# A nanobody against a TonB-dependent receptor: learning from substitutions

## The target and its site

The target is a TonB-dependent receptor from the bacterium Segetibacter, and the sequence used here may be only one domain of it. Receptors of this family sit in the outer membrane and take up scarce nutrients.

Target sequence: MAIISGIVKDARSKTPLNEAVVTLSSSAFQGQKFALTDSTGMYSVRNLPAGNYKIAFEMEGYEKFTQENIALQPGMSLGVSFEMVKARKSKDKKIKQENENVITIKKDEN

The binder is a nanobody, a single antibody domain that meets its target mainly through three loops, CDR1, CDR2 and CDR3.

Starting nanobody: EVQLVESGGGVVQPGGSLRLSCVASRIIVGLNIMAWYRQTPGNQRDWLATIFPNGMTEYADSVKGRFTVSRDNAKNTVYLQMNSLRPEDTALYYCRDILKGYWGQGTLVTVSS

In silico complex, binder last:
Amino acid sequence: MAIISGIVKDARSKTPLNEAVVTLSSSAFQGQKFALTDSTGMYSVRNLPAGNYKIAFEMEGYEKFTQENIALQPGMSLGVSFEMVKARKSKDKKIKQENENVITIKKDEN
Amino acid sequence: EVQLVESGGGVVQPGGSLRLSCVASRIIVGLNIMAWYRQTPGNQRDWLATIFPNGMTEYADSVKGRFTVSRDNAKNTVYLQMNSLRPEDTALYYCRDILKGYWGQGTLVTVSS
Repeated sequence: MAIISGIVKDARSKTPLNEAVVTLSSSAFQGQKFALTDSTGMYSVRNLPAGNYKIAFEMEGYEKFTQENIALQPGMSLGVSFEMVKARKSKDKKIKQENENVITIKKDEN
Repeated sequence: EVQLVESGGGVVQPGGSLRLSCVASRIIVGLNIMAWYRQTPGNQRDWLATIFPNGMTEYADSVKGRFTVSRDNAKNTVYLQMNSLRPEDTALYYCRDILKGYWGQGTLVTVSS
């Protein structure tokens, strides 16, 4: 009964991203679990078993990002926030080589 | 390119029901995140309902309890069952693959007495 939640923003403007797709997978269950961010950029996925997680962030016009090896303990509330980088022929593939992706992982005190 | 074709709109009296269909091509609806939106002239499109690949659904508060999203993977089709319709539900209705961003021409629903 663990939780993953967070905020998703545009990396450049820092504005919250509405309707970004958050996808979770883990060996602890079959298939994938999903959430959408709301108008404040927030998402939440509840009732998660403990385990090792892969989380993906996707949105139309943005580069997909995947983070592996997110450890989730029983009953943990984990914050995973991300700043997404626009895709669509961003000036050269060199932009992908720069350190523009920002992911923040915080234990939630609540 | 993804193509989404909505149908099933029409004129109905308040309290009535309609079922909208969205036939998809070049995507598999059961593997994608599909949603319904509606739009009145001069306004932004409002999200109504989403169905995820795992079968879970989410609804906007304004339609929860009245609208139901579902799908038939064999027909590659998403449905919106609309019950207890009200005049304020009059709009052009669209389906969308959230990540692809395509919009069809929509199907018009008119609720009038």

Residues are numbered sequentially along each chain, not by an antibody scheme. Every structure and every outcome below is computed; none has been measured, and whether any of these designs binds is unknown.

The site is a patch of strands carrying the target's Glu19, Val21, Lys33, Phe34, Ala35, Leu36 and Glu58, edged by loop residues Gln32, Met59 and Glu60. It combines a greasy surface with several negative charges. In the starting model, the binder's CDR2 covers Phe34 and Leu36 through Thr50, Phe52, Pro53 and Asn54. Ile33 in CDR1 rests on Val21. In CDR3, Leu99 sits against Val21, Glu58 and Met59, while Arg96 forms salt bridges with Glu19 and Glu60. Framework residue Tyr37 hydrogen-bonds to Glu19. This starting design is the first "current lead", and each variant is compared with the lead of its moment.

## Asparagine 54 to valine

This CDR2 substitution ranks worse in the prediction, so the current lead stays. In the lead, the binder's Asn54 lies against the target's Phe34; the variant's model is too uncertain to show what Val54 does. Valine is similar in size but lacks the polar amide, which may be what this position misses.

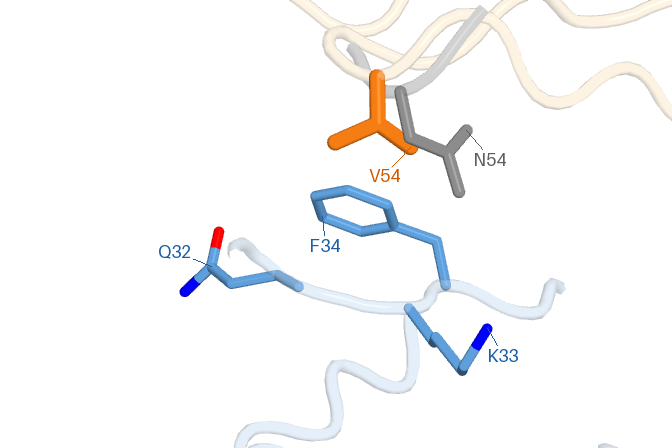
Close-up of asparagine 54 to valine near the target's Gln32, Lys33 and Phe34, with the old side chain in gray, the new one in orange and the target's residues in blue. Dashes in these pictures mark polar contacts in a single prediction; the description keeps to bonds found in a majority of the models.

## Leucine 99 to isoleucine, with glycine 101 to arginine

Predicted affinity decreases for this CDR3 pair, and the lead is unchanged. Leu99 nestles among the target's Val21, Glu58 and Met59, and Gly101 only grazes Glu60. Neither new contact can be read reliably. Isoleucine is as greasy as leucine but differently branched, so shape may matter; the pair doesn't show which substitution is responsible.

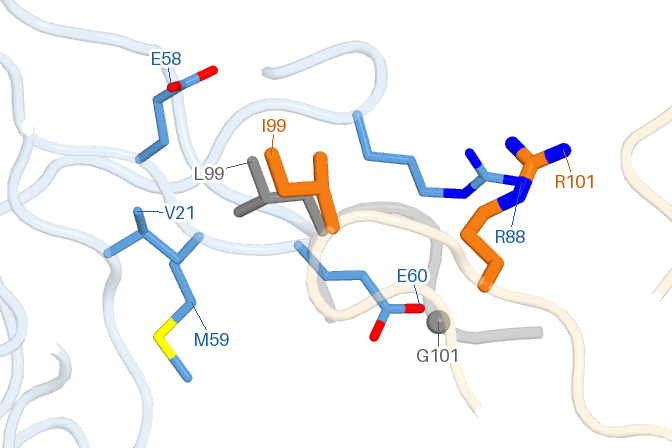
Close-up of leucine 99 to isoleucine and glycine 101 to arginine, laid onto the earlier design's pose, with the target's Val21, Glu58, Met59 and Glu60.

## Leucine 99 to asparagine, with lysine 100 to leucine

The variant comes out behind in the prediction and is not carried forward. It puts a polar side chain where Leu99 meets Val21 and Met59, and removes a positive charge from Lys100, which lightly touches the target's Glu60. Either change could plausibly hurt, and the model gives no trustworthy view of the new contacts.

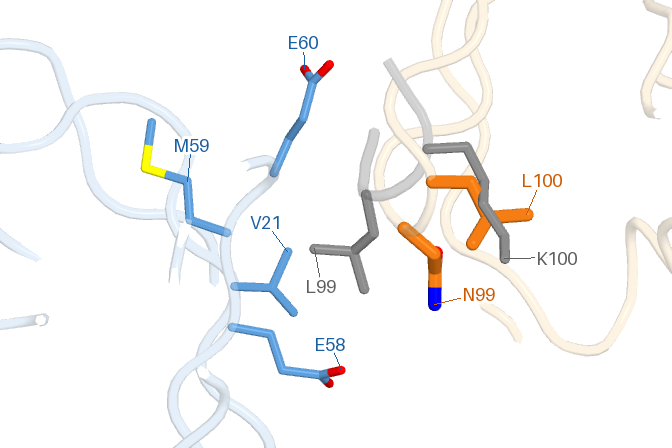
Close-up of leucine 99 to asparagine and lysine 100 to leucine, laid onto the earlier design's pose, with the target's Val21, Glu58, Met59 and Glu60.

## Isoleucine 33 to proline, with leucine 99 to isoleucine

Together these are expected to hurt, and the current lead holds its place. Ile33 in CDR1 and Leu99 in CDR3 both rest on the target's Val21 in the lead, but the variant's own placement is unclear. Proline restricts the backbone, which may disturb CDR1, though the two effects can't be separated.

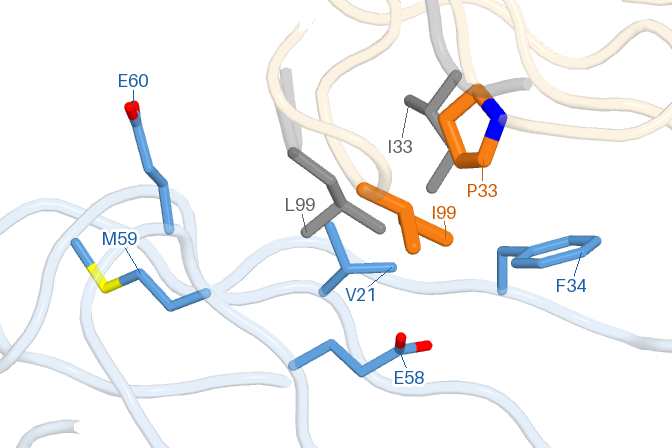
Close-up of isoleucine 33 to proline and leucine 99 to isoleucine near the target's Val21, Phe34, Glu58, Met59 and Glu60.

## Leucine 99 to tyrosine

Tried alone, this substitution ranks worse by prediction, and the lead remains. Here the loss can be assigned to position 99. Leucine's contacts with the target's Val21, Glu58 and Met59 have no dependable replacement in the model. Tyrosine is larger and carries a hydroxyl, so the space may be too tight for it.

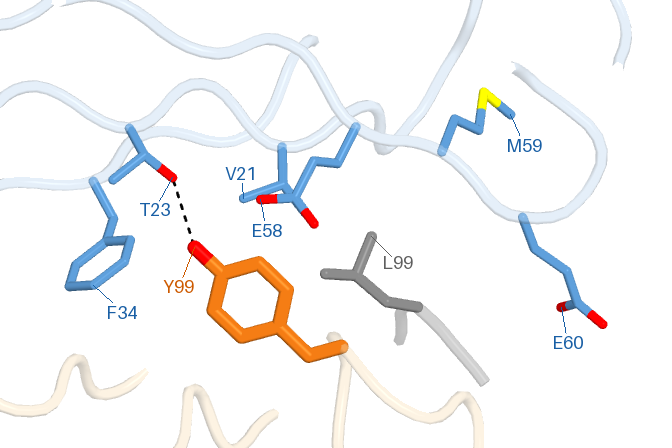
Close-up of leucine 99 to tyrosine near the target's Val21, Thr23, Phe34, Glu58, Met59 and Glu60.

## Threonine 50 to serine, with asparagine 54 to serine

Predicted affinity falls, leaving the lead as it was. In CDR2, Thr50 touches the target's Leu36 and Asn54 touches Phe34. Both replacements are smaller, so less surface may be covered, but the variant's pose is too doubtful to confirm this or to divide the blame.

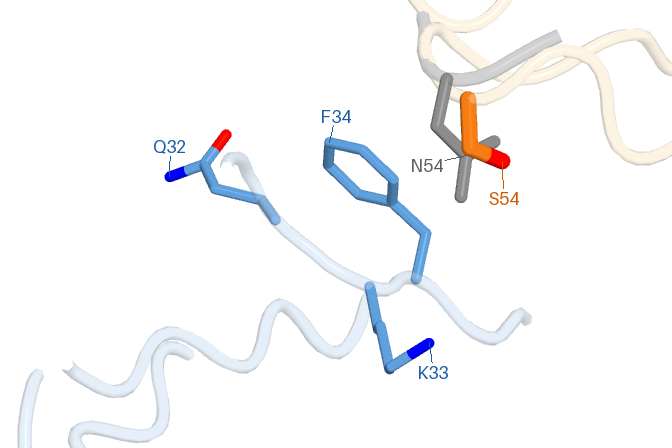
Close-up of asparagine 54 to serine near the target's Gln32, Lys33 and Phe34.

## Phenylalanine 52 to tyrosine

This variant ranks about level with the lead in the prediction; with no gain, it is not carried forward. Phe52 covers the target's Phe34 and Leu36, whereas Tyr52 keeps only the Phe34 contact. The retained aromatic ring may account for most of what this CDR2 position offers.

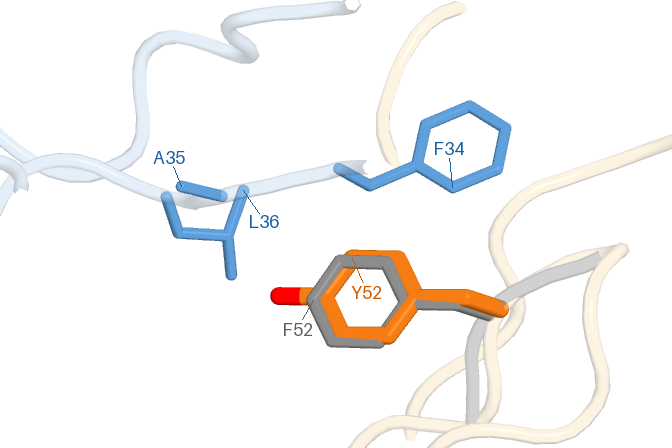
Close-up of phenylalanine 52 to tyrosine near the target's Phe34, Ala35 and Leu36.

## Leucine 99 to asparagine

On its own, this substitution is predicted to weaken binding, and the lead stands. Asparagine is close to leucine in size but polar, a likely mismatch beside the target's Val21 and Met59. Its own contacts can't be read with confidence. The result shows that Asn99 is enough to hurt without any change at Lys100, whose separate effect stays open.

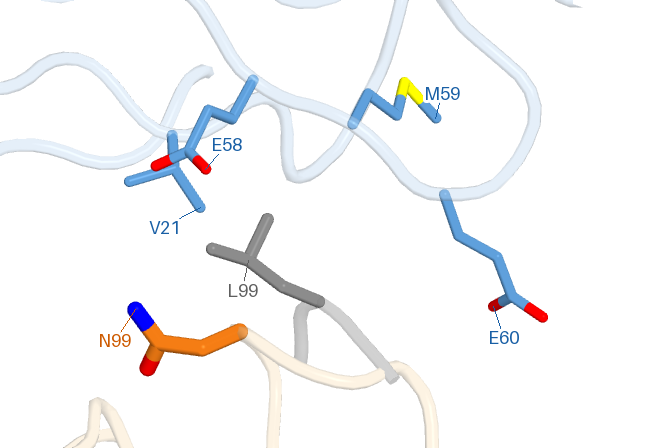
Close-up of leucine 99 to asparagine near the target's Val21, Glu58, Met59 and Glu60.

## Phenylalanine 52 to leucine, with proline 53 to serine

The pair comes out behind in the prediction, so nothing is carried forward. Both original CDR2 residues lie on the target's Phe34, and Phe52 also reaches Leu36. Leucine gives up the aromatic ring and serine is smaller and more polar than proline; either may cost contact, and the uncertain model can't say which.

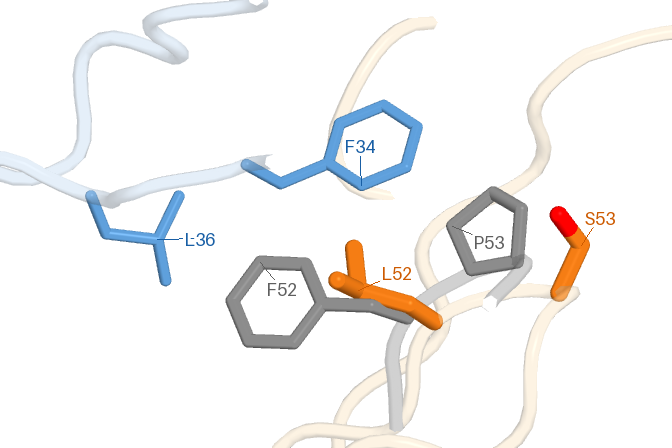
Close-up of phenylalanine 52 to leucine and proline 53 to serine, laid onto the earlier design's pose, with the target's Phe34 and Leu36.

## Phenylalanine 52 to isoleucine, with leucine 99 to valine

Predicted affinity drops, and the current lead is kept. The substitutions fall on two separate greasy contacts: Phe52 on the target's Phe34 and Leu36, and Leu99 on Val21, Glu58 and Met59. Both new side chains are smaller and may fill their places less well, but the new contacts are unresolved and the effects remain combined.

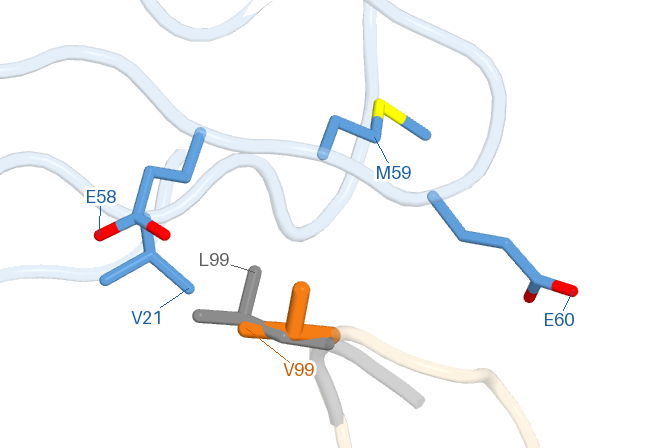
Close-up of leucine 99 to valine near the target's Val21, Glu58, Met59 and Glu60.

## Arginine 96 to phenylalanine

This single CDR3 substitution is expected to hurt, and the lead does not change. Arg96 carries a positive charge that pairs with the target's Glu19 and Glu60. Phenylalanine can't form a salt bridge, which probably explains the loss, although Phe96 itself isn't reliably placed.

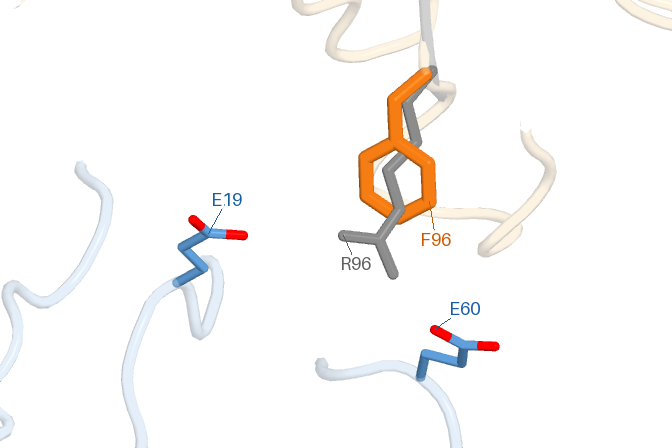
Close-up of arginine 96 to phenylalanine, laid onto the earlier design's pose, with the target's Glu19 and Glu60.

## Isoleucine 33 to arginine, with glycine 101 to serine

The variant ranks worse in the prediction, and the lead survives. Ile33 rests on the target's Val21, while Gly101 makes only slight contact with Glu60. A long, charged side chain may suit the spot beside Val21 poorly, but the pairing leaves the contribution of Ser101 unknown, and the pose is unsure.

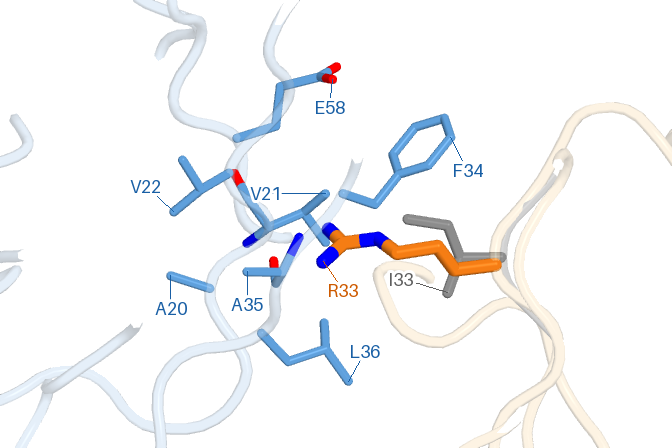
Close-up of isoleucine 33 to arginine, laid onto the earlier design's pose, with the target's Val21, Phe34, Leu36 and Glu58 among the residues drawn.

## Methionine 56 to glutamine

Predicted affinity increases, and this variant becomes the current lead. Met56, in CDR2, has no steady contact with the target. Gln56 lies against Phe34, and its side chain hydrogen-bonds to that residue's backbone. The polar amide, which methionine lacks, is the likely source of the gain.

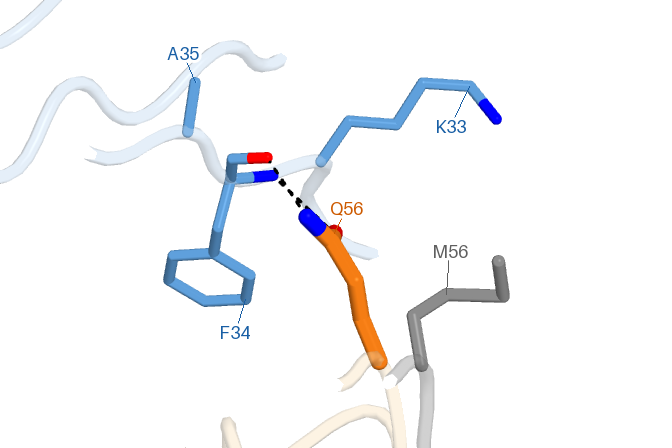
Close-up of methionine 56 to glutamine near the target's Lys33, Phe34 and Ala35.

## Proline 53 to glutamate, with glutamine 56 to asparagine

Against the new lead, this CDR2 pair ranks far worse in the prediction, so Pro53 and Gln56 stay. Both touch the target's Phe34, and Gln56 also bonds to its backbone. Glutamate brings a charge to a greasy contact, and asparagine is shorter than glutamine; either could contribute to the large loss. The variant's contacts are not clear enough to settle it.

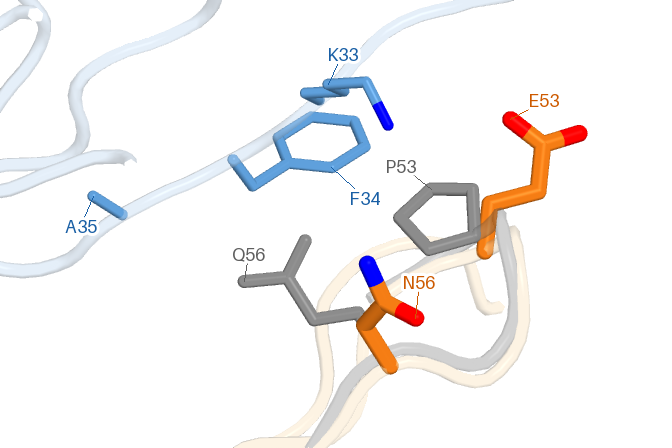
Close-up of proline 53 to glutamate and glutamine 56 to asparagine, laid onto the earlier design's pose, with the target's Lys33, Phe34 and Ala35.

## Isoleucine 33 to phenylalanine, with leucine 99 to asparagine

Predicted affinity falls sharply, and the lead carries on unchanged. Both original residues meet the target's Val21. Asn99 already hurts alone in the starting design, so its polarity probably contributes here; whether the bulkier Phe33 adds to the damage is untested, and the model leaves its position vague.

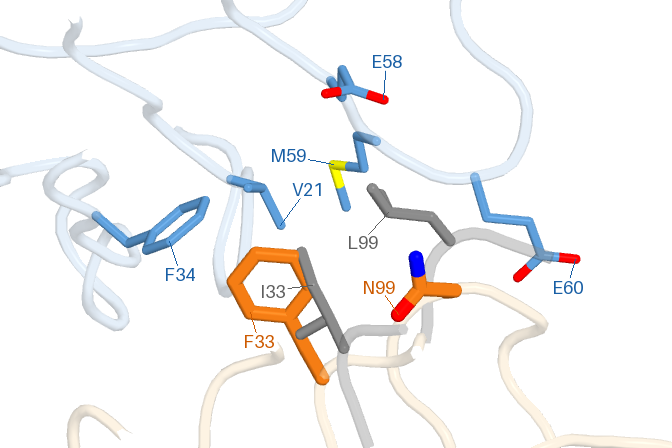
Close-up of isoleucine 33 to phenylalanine and leucine 99 to asparagine near the target's Val21, Phe34, Glu58, Met59 and Glu60.

## Phenylalanine 52 to histidine, with asparagine 54 to methionine

This variant lands far behind in the prediction and is dropped. In the current lead, Phe52 covers the target's Phe34 and Leu36, while Asn54 touches Phe34 and its side chain hydrogen-bonds to the backbone of Gln32. Histidine is more polar than phenylalanine, and methionine lacks asparagine's amide. Both may matter, but neither can be blamed alone.

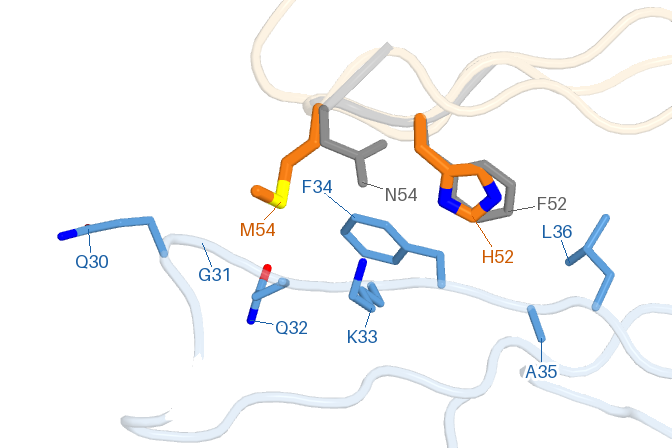
Close-up of phenylalanine 52 to histidine and asparagine 54 to methionine, laid onto the earlier design's pose, with the target's Gln32, Phe34 and Leu36 among the residues drawn.

## Asparagine 32 to serine, with isoleucine 98 to leucine

The pair comes out ahead in the prediction and becomes the current lead. Residue 32, in CDR1, has no steady target contact before or after. In CDR3, Ile98 lightly touches the target's Glu19 and Glu60; Leu98 touches those and also Val21 and Leu36, still lightly. That wider greasy contact may help, but the pair is not separated.

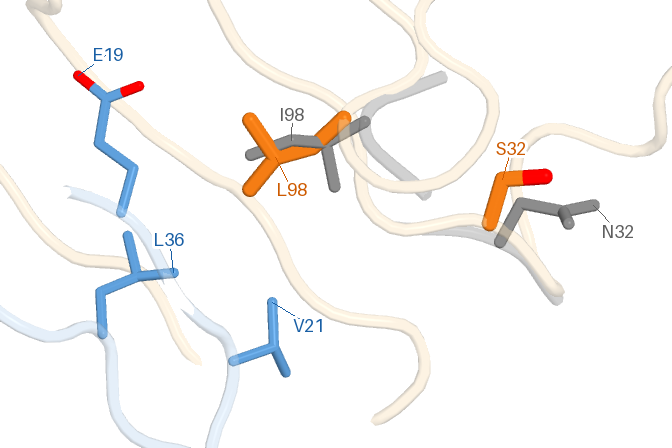
Close-up of asparagine 32 to serine and isoleucine 98 to leucine near the target's Glu19, Val21 and Leu36.

## Arginine 96 to leucine

This substitution is predicted to hurt badly, and the lead keeps its arginine. Arg96 forms a salt bridge with the target's Glu60 here, whereas Leu96 has no steady contact. As with phenylalanine at this position, the missing positive charge is the probable reason.

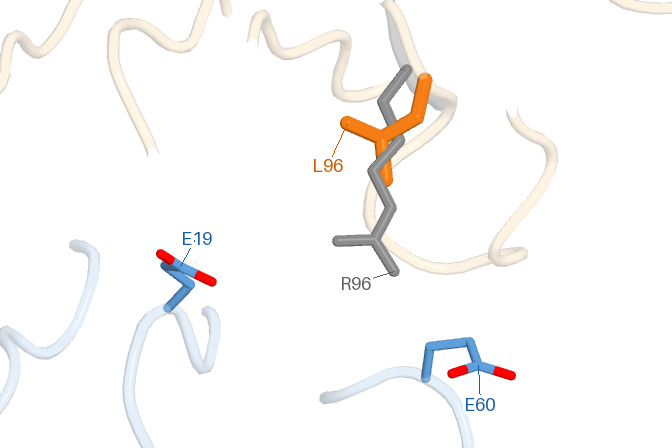
Close-up of arginine 96 to leucine near the target's Glu19 and Glu60.

## Leucine 31 to glutamate, with isoleucine 33 to threonine

The variant ranks better by prediction and is carried forward as the lead. The contacts explain little of this. Residue 31 has no steady target contact in either version, and Thr33 touches the target's Val21 more lightly than Ile33 does. Elsewhere, the binder's Phe52 gains contact with Val21, which may compensate, but neither substitution can be credited separately.

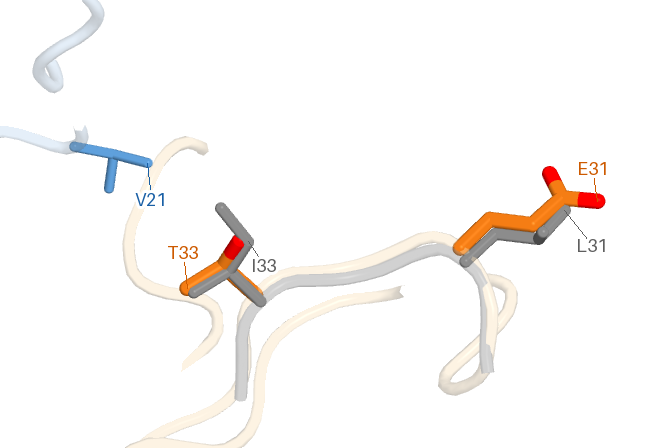
Close-up of leucine 31 to glutamate and isoleucine 33 to threonine near the target's Val21.

## The best design

This last lead is the best design overall, and it ranks far better than the start in the prediction. It carries Glu31, Ser32, Thr33, Gln56 and Leu98.

Final nanobody: EVQLVESGGGVVQPGGSLRLSCVASRIIVGESTMAWYRQTPGNQRDWLATIFPNGQTEYADSVKGRFTVSRDNAKNTVYLQMNSLRPEDTALYYCRDLLKGYWGQGTLVTVSS

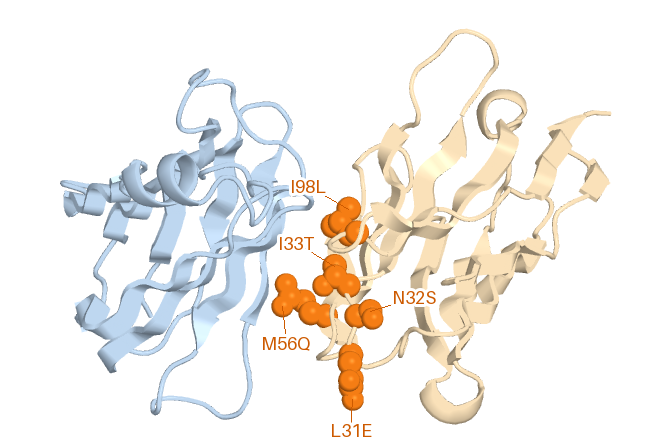
The whole final complex, with the target in pale blue, the binder in pale orange and the side chains that differ from the start as orange spheres.

## What this target wants from a binder

The predictions favor a binder that covers the greasy strand surface and also answers its charges and exposed backbone. In CDR3, they favor arginine at 96, facing the target's Glu60: both uncharged replacements, each tried alone, lose. They favor leucine at 99, against Val21 and Glu58. Tyrosine and asparagine each hurt alone there, while isoleucine and valine appear only in losing pairs.

In CDR2, an aromatic side chain at 52 looks best for Phe34 and Leu36. Tyrosine roughly matches phenylalanine; leucine, isoleucine and histidine fall behind only in company. Asparagine at 54 and glutamine at 56 are favored for their side-chain hydrogen bonds to the backbone of Gln32 and Phe34. Valine at 54 hurts alone, and glutamine's gain at 56 is also isolated. Keeping Thr50 and Pro53 is the cautious choice, since their replacements were tested only in losing pairs.

CDR1 is less settled. Threonine at 33 belongs to a winning pair, while proline, arginine and phenylalanine belong to losing ones. The benefits of Glu31, Ser32 and Leu98 are likewise shared with a partner. Framework residues Tyr37, bonded to Glu19, and Trp47, resting on Glu19 and Leu36, complete the modelled interface but were never varied.

What the predictions advise against is removing the charge at 96, placing a polar or oversized side chain at 99, or giving up the amide at 54.